# Interface changes in a minibinder against tubulin polymerization promoting protein family member 2

The binder covered a largely helical surface of tubulin polymerization promoting protein family member 2 from Sauria, where an exposed isoleucine and threonine lay among aspartates, an asparagine and several basic side chains.

Target sequence: MMSELEKAFHKFAMYGDTAATGNDMTGKNFSKMLKDCGVMDGKAVTSTDVDIVFNKVKTKGARTINFAEFQQAMKELCGKRFKGKSPEEALQAVYALMEGKEPANVGVPNPAPLTSLPQHQISLPSQIHRLPQGTV

Starting binder, 93 residues: SRRRRYLRRFERRFRNLPPHLRPYYERMRERIYYAQGDQYQFQYQQGQQGQQGQETYTYEDILNTMEDKYERYLSGSAEDRREFERFLRQILP

The predicted pose of the binder on its target:
Amino acid sequence: MMSELEKAFHKFAMYGDTAATGNDMTGKNFSKMLKDCGVMDGKAVTSTDVDIVFNKVKTKGARTINFAEFQQAMKELCGKRFKGKSPEEALQAVYALMEGKEPANVGVPNPAPLTSLPQHQISLPSQIHRLPQGTV
Amino acid sequence: SRRRRYLRRFERRFRNLPPHLRPYYERMRERIYYAQGDQYQFQYQQGQQGQQGQETYTYEDILNTMEDKYERYLSGSAEDRREFERFLRQILP
């Protein structure tokens, strides 16, 4: 039985142009995973940090990482993301961000709706009176 | 020395950078030439007021990443090219 973390890893590794097995993760999908899950927050952990750590943990000459190397990368990053926690607590906090996550779909959305209007949130008249908050 | 090896490695791998990236080639070559140890430091921008901390990595970490991103720059999408250029701006402001 795979852990929820390992299931999330395989889903991100398969995103887009990856092999069907999901055993190898490209640098692009690694960055996407950390961004989608909130490990890369643009403040404590930047895209620069993520790129450097990916290249640090991967096998020399490879273009991908496996799950064990991914776990090592989280060990390298967790203290930066959760300063003030012990290494074990920071690692578990990073894993908690990623368990159960799936890649955000970046496929082309449907063409812009003809209305400048919410699609499913305010799809019917009865929702309109509820809140002026606007959306724009 | 390690510095000389890094300089030769860098020059060999990046001597054909496109003209618009030549300033980054020269800045990095100068950083390696005058390096006083293995630590590479650069400032990153965080927060609202433009205040920032300083990142520290090894030259090995930085060069490994530059080489990987440049390989993708040469064979990748426009997004890959923008990511390499963004990386250069971040580490060589």

All structures were predicted, and every statement about binding rests on calculations from those models, not on measurement. Each variant was made from the current lead, the best design to that point, and compared with it. Changes were carried forward only where stated.

## Gln90→Leu

Gln90→Leu, in binder helix 4, decreased predicted affinity. The glutamine had only grazed target Thr48, and leucine did little more, brushing Ser47 and Thr48. Nearby, binder Phe87 lost its packing on Thr48, which may account for the decline.

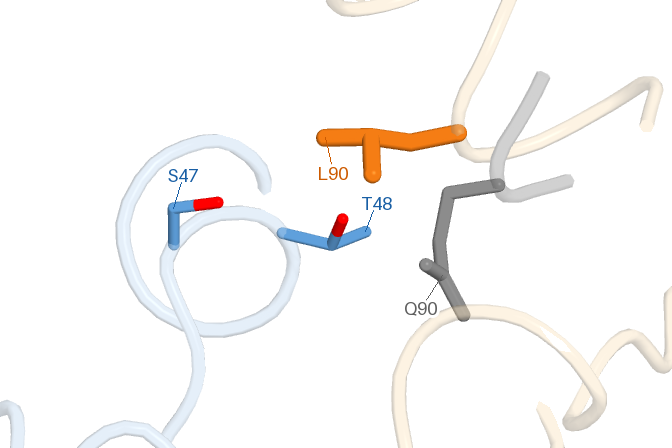
Gln90→Leu, with the old side chain in gray, the new one in orange, and target Ser47 and Thr48 in blue. These views use one predicted model apiece and draw its polar contacts as dashes; some don't hold up in repeat predictions, and the text doesn't count them.

## Thr65→Ser

Computed binding went down with Thr65→Ser in helix 3. Threonine had rested against target Asp51 and Ile52, whereas serine, a methyl group smaller, scarcely reached Ile52 and Asn55. The binder shifted, and despite gains elsewhere its Glu71 lost a salt bridge to target Arg63.

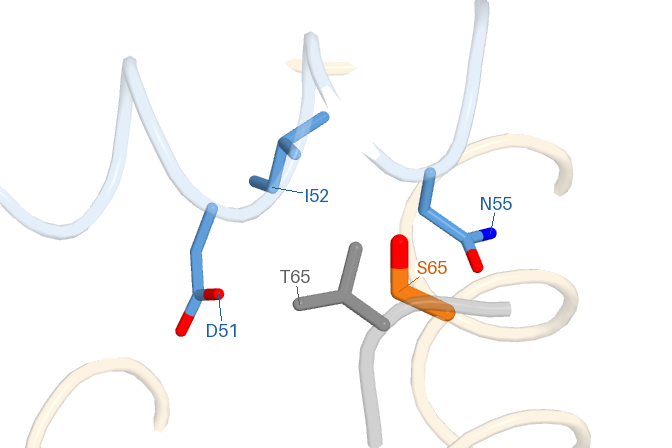
Thr65→Ser beside target Asp51, Ile52 and Asn55.

## Phe87→Trp

With Phe87→Trp in helix 4, predicted affinity decreased. Phenylalanine had packed against target Thr48 and Ile52, but tryptophan only skimmed Thr48 and Asp51, suggesting that the larger ring fitted poorly. New contacts, including a salt bridge from binder Asp61 to target Lys56, did not compensate.

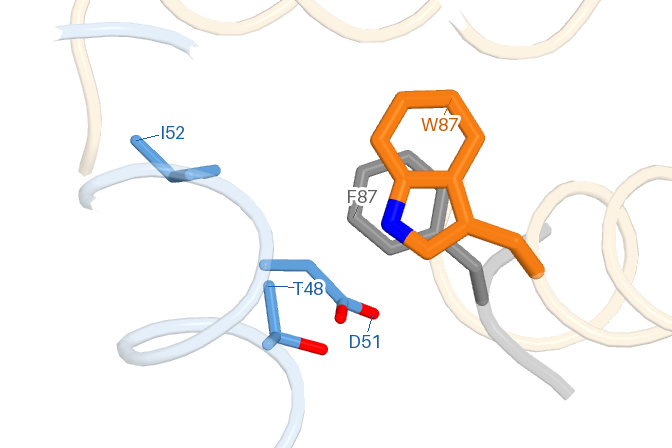
Phe87→Trp with target Thr48, Asp51 and Ile52.

## Ile62→Phe

Ile62→Phe in helix 3 lowered computed binding. Isoleucine had lightly touched target Ile52; phenylalanine kept no consistent target contact, and the binder adopted a different pose. The ring may have been too bulky for the original arrangement.

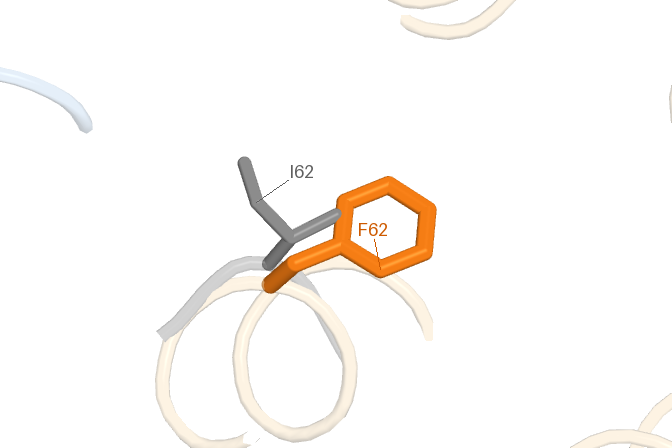
Ile62→Phe, with the old binder laid onto the new pose.

## Gln46→Ile/Thr65→Tyr/Asp68→Thr/Ser77→Asp

The loop changes Gln46→Ile/Ser77→Asp, together with Thr65→Tyr/Asp68→Thr in helix 3, decreased predicted affinity sharply. Binder Gln46 had hydrogen-bonded to the backbone of target Lys43, while binder Thr65 and Asp68 had covered target Asp51, Ile52 and Asn55. The variant could not be placed reliably, and no single change could be blamed.

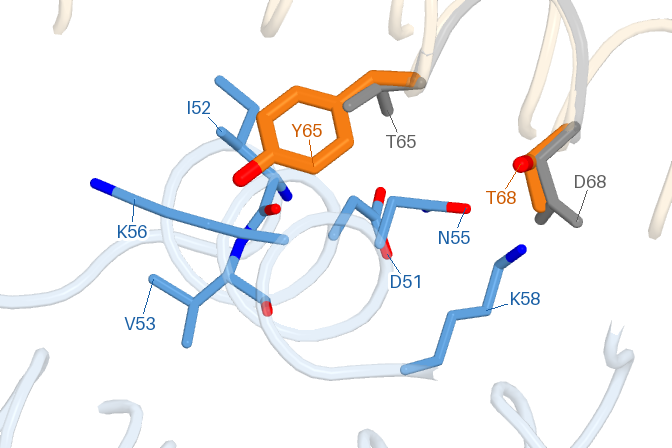
Thr65→Tyr/Asp68→Thr laid onto the earlier pose, near target Asp51, Ile52, Asn55 and Lys58.

## Ile91→Lys

Computed binding went down steeply after Ile91→Lys in helix 4. Isoleucine had only brushed target Thr48, so direct contact did not explain why the variant lacked a dependable pose. A charge here may have disturbed the binder's own hydrophobic packing.

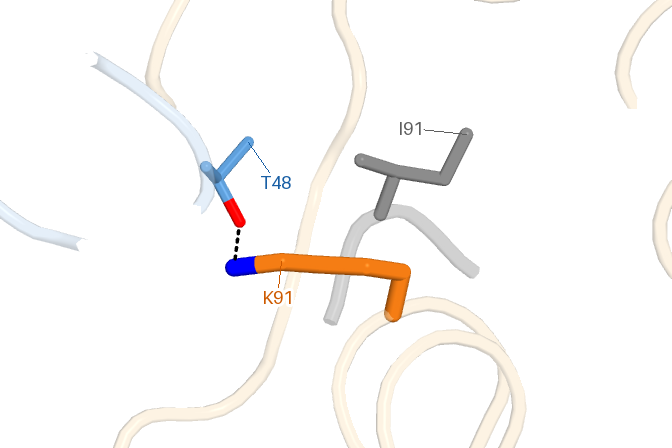
Ile91→Lys near target Thr48.

## Lys69→Asn/Phe87→Asn

Lys69→Asn/Phe87→Asn, in helices 3 and 4, caused a large decrease in predicted affinity. The pair removed both the positive charge that met target Asp51 and the ring that lay on target Thr48 and Ile52. The modelled complex was uncertain, and the two effects could not be separated.

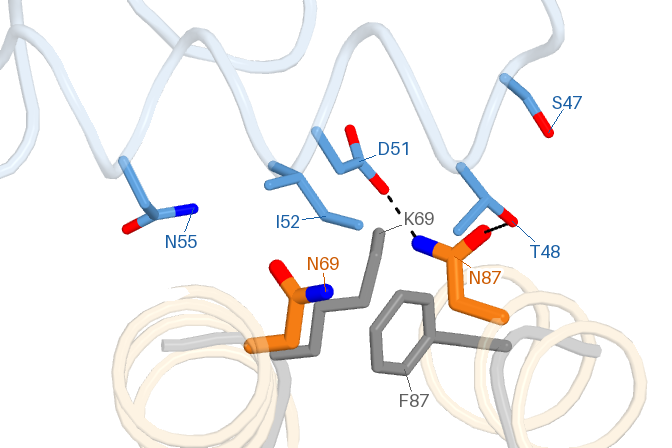
Lys69→Asn/Phe87→Asn with target Thr48, Asp51, Ile52 and Asn55.

## Glu55→Ala/Asp61→Ala

Predicted affinity decreased with Glu55→Ala/Asp61→Ala, in strand 2 and helix 3. Ala55 removed a like charge near target Asp49 but also a salt bridge to target Lys80. Ala61 hardly reached target Ile52, on which aspartate had packed, and binder Glu71 lost its bridge to target Arg63. The losses apparently outweighed any relief from repulsion.

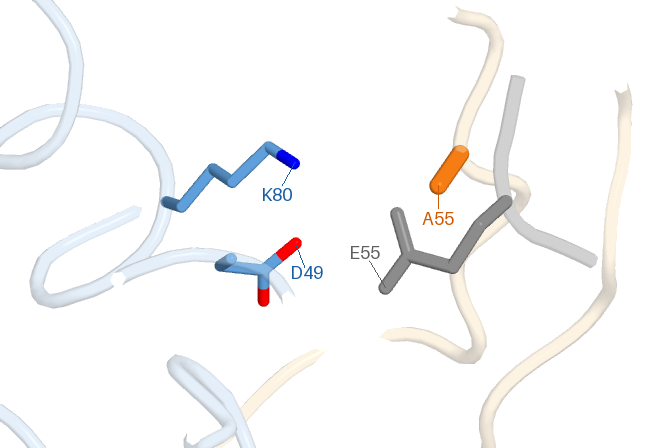
Glu55→Ala with target Asp49 and Lys80.

## Thr65→Ile

Thr65→Ile in helix 3 sent computed binding far down. Isoleucine leaned on target Asn55 instead of Asp51 and Ile52, the pose shifted, and binder Phe87 came away from target Thr48 and Ile52. As serine had also fared worse, both the size and the polarity of threonine seemed to matter.

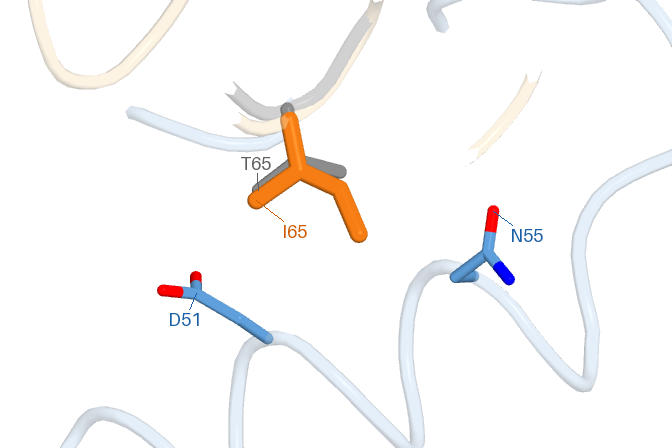
Thr65→Ile near target Asp51 and Asn55, with the old binder laid onto the new pose.

## Phe87→Gly

After Phe87→Gly in helix 4, predicted affinity decreased greatly. Glycine left no side chain to cover target Thr48 and Ile52 and may also have loosened the helix. No trustworthy bound arrangement emerged.

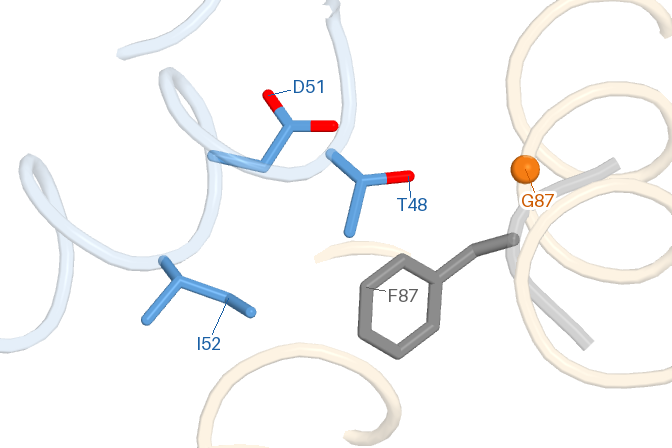
Phe87→Gly with target Thr48, Asp51 and Ile52.

## Ile91→Leu

Ile91→Leu in helix 4 increased predicted affinity, and this variant became the current lead. Leucine, like isoleucine, only grazed target Thr48, so the benefit was probably indirect. Binder Tyr44 replaced Phe42 against that threonine, and binder Gln46 gained hydrogen bonds to target Asp49 and the backbone of target Ala44. Unlike lysine, leucine kept the position hydrophobic.

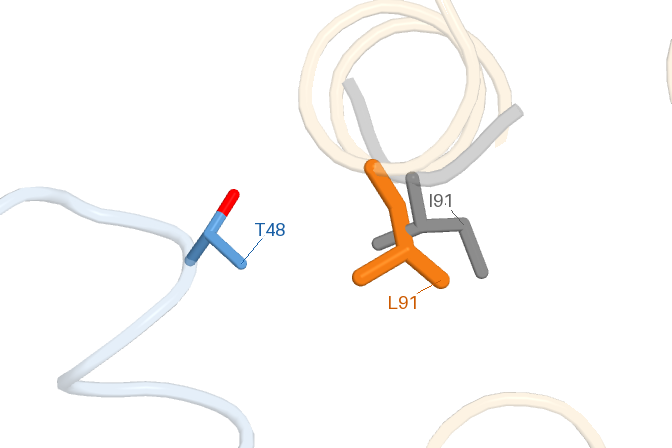
Ile91→Leu near target Thr48.

## Asp61→Tyr

Computed binding went down with Asp61→Tyr in helix 3. In the current lead, the aspartate both lay against target Lys56 and formed a salt bridge with it; neutral tyrosine kept only the packing. Binder Tyr44 also lost a hydrogen bond to target Asp49.

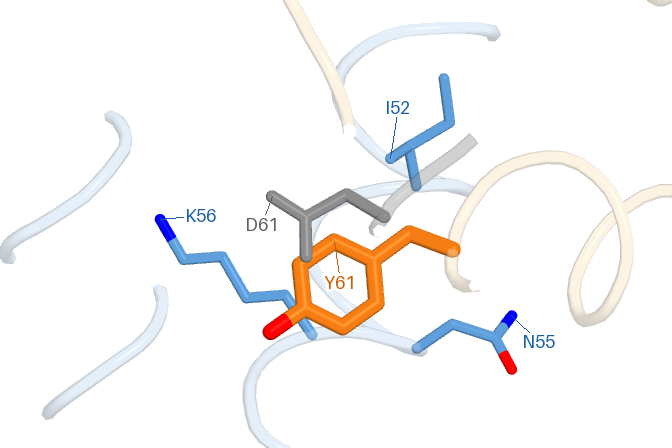
Asp61→Tyr beside target Ile52, Asn55 and Lys56.

## Asp61→Val/Asn64→Asp/Arg72→Glu/Glu83→Asp

With Asp61→Val/Asn64→Asp/Arg72→Glu in helix 3 and Glu83→Asp in helix 4, computed binding went up, and all four were carried forward. Val61 still packed against target Lys56, without the salt bridge. Asn64 had scarcely met target Asn55, whereas Asp64 paired with target Lys60, as binder Glu60 now did too. Glu72 removed a positive charge near target Arg63, and Asp83 made no lasting contact. A better charge match to this basic region was a plausible cause, although no change was tested alone.

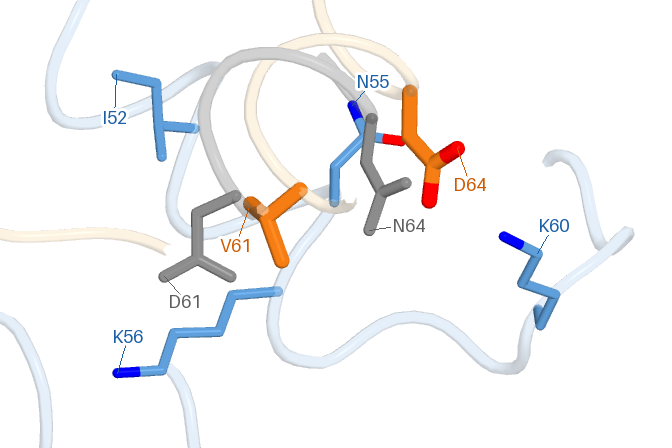
Asp61→Val/Asn64→Asp with target Ile52, Asn55, Lys56 and Lys60.

## Thr65→Tyr

Thr65→Tyr in helix 3 decreased predicted affinity sharply. Threonine had nestled among target Asp51, Ile52 and Asn55, probably with too little room for an aromatic ring. As in the earlier combination containing this change, the binder's placement became uncertain.

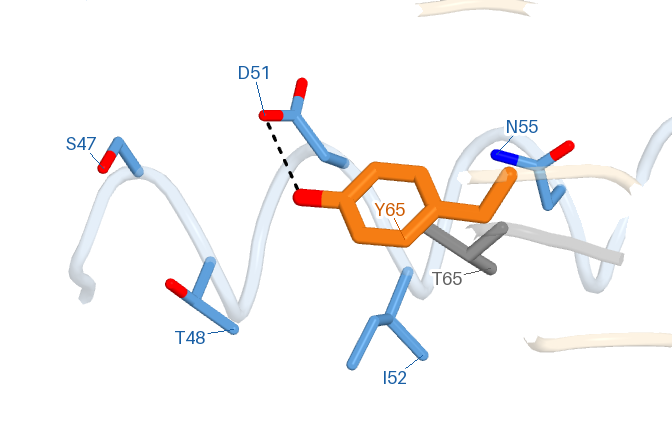
Thr65→Tyr with target Thr48, Asp51, Ile52 and Asn55.

## Ile62→Trp

Computed binding fell a long way with Ile62→Trp in helix 3. Isoleucine had by now settled against target Ile52, but tryptophan held no stable contact. The binder shifted, gaining contacts with target Asn55 and Lys58 while losing packing at Thr48 and Lys80. Like phenylalanine, tryptophan appeared too large here.

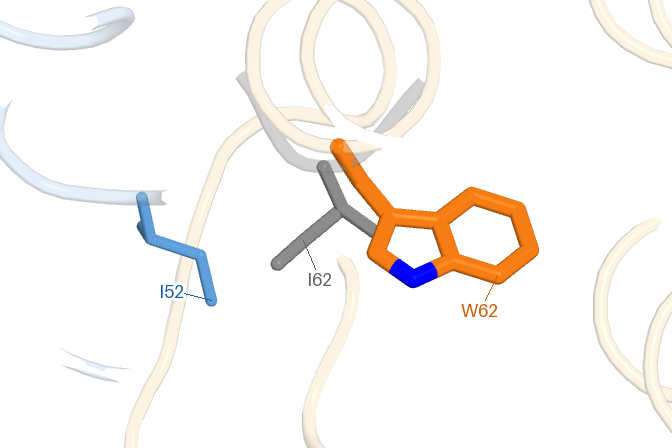
Ile62→Trp near target Ile52.

## Tyr59→Phe/Asp68→Tyr

Predicted affinity increased with Tyr59→Phe/Asp68→Tyr in helix 3, making this variant the current lead. Asp68 had formed a hydrogen bond to target Asn55 and a salt bridge to target Lys58. Tyr68 instead lay against target Gly27, Phe54, Asn55, Lys58 and Arg63 and hydrogen-bonded to the backbones of Gly27 and Arg63, a site suited to a broad ring with a polar tip. Binder position 59 made no persistent target contact before or after, but its share of the gain was not isolated.

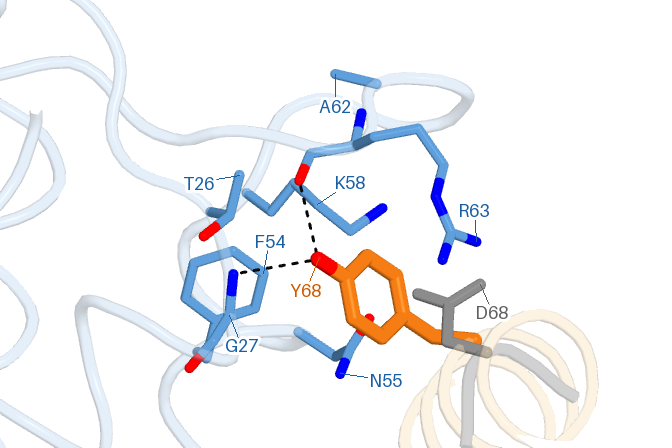
Asp68→Tyr among target Gly27, Phe54, Asn55, Lys58 and Arg63.

## Glu55→Val/Glu60→Trp

Glu55→Val/Glu60→Trp, in strand 2 and helix 3, brought computed binding down. The glutamates had formed salt bridges with target Lys80 and Lys60, respectively. Valine only brushed Lys80, tryptophan found no steady partner, and binder Asp64 also lost its bridge to Lys60. Lost charge pairing was the likely cost.

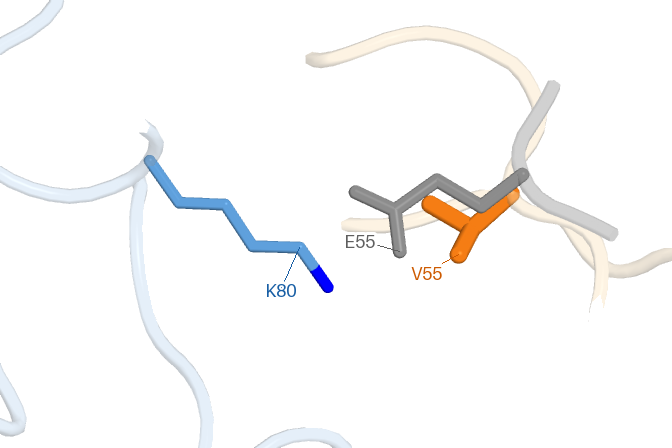
Glu55→Val near target Lys80.

## Asp80→Ser

A large decrease in predicted affinity followed Asp80→Ser in helix 4. Aspartate had packed and formed a salt bridge with target Lys28, whereas the short, neutral serine held no contact. The binder shifted and lost interactions with target Thr48, Lys60 and Lys80, suggesting that the bridge had helped set its position.

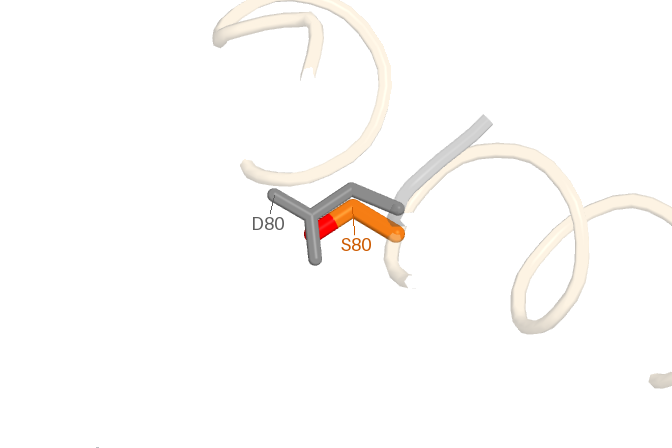
Asp80→Ser, with the old binder laid onto the new pose.

## The final design and the target's preferences

The best design carried Tyr59→Phe/Asp61→Val/Asn64→Asp/Asp68→Tyr/Arg72→Glu/Glu83→Asp/Ile91→Leu. Its predicted affinity was far above that of the start, and its interface was modelled with confidence.

Final sequence: SRRRRYLRRFERRFRNLPPHLRPYYERMRERIYYAQGDQYQFQYQQGQQGQQGQETYTFEVILDTMEYKYEEYLSGSAEDRRDFERFLRQLLP

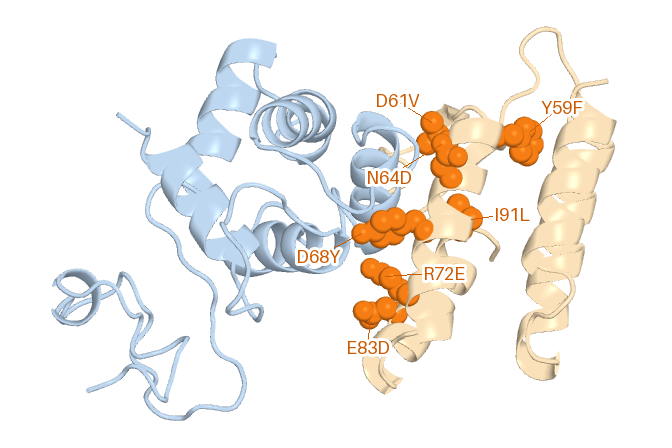
The final complex, with the target in pale blue, the binder in pale orange and side chains that differ from the start as orange spheres.

The predictions favored a close fit over target Thr48, Asp51, Ile52 and Asn55, supplied by binder Ile62, Thr65 and Phe87, with binder Lys69 pairing with Asp51. The preferred design also had a tyrosine at binder position 68, reaching the target backbone at Gly27 and Arg63, and a hydrophobic leucine at position 91.

Around this center, the predictions favored acidic binder side chains facing target lysines: Asp80 for Lys28, Glu60 and Asp64 for Lys60, and Glu55 for Lys80, although only Asp80 was tested alone. They disfavored removing those charges, placing aromatic rings at binder position 62, replacing Thr65 or Phe87 with either smaller or larger residues, and introducing lysine at position 91.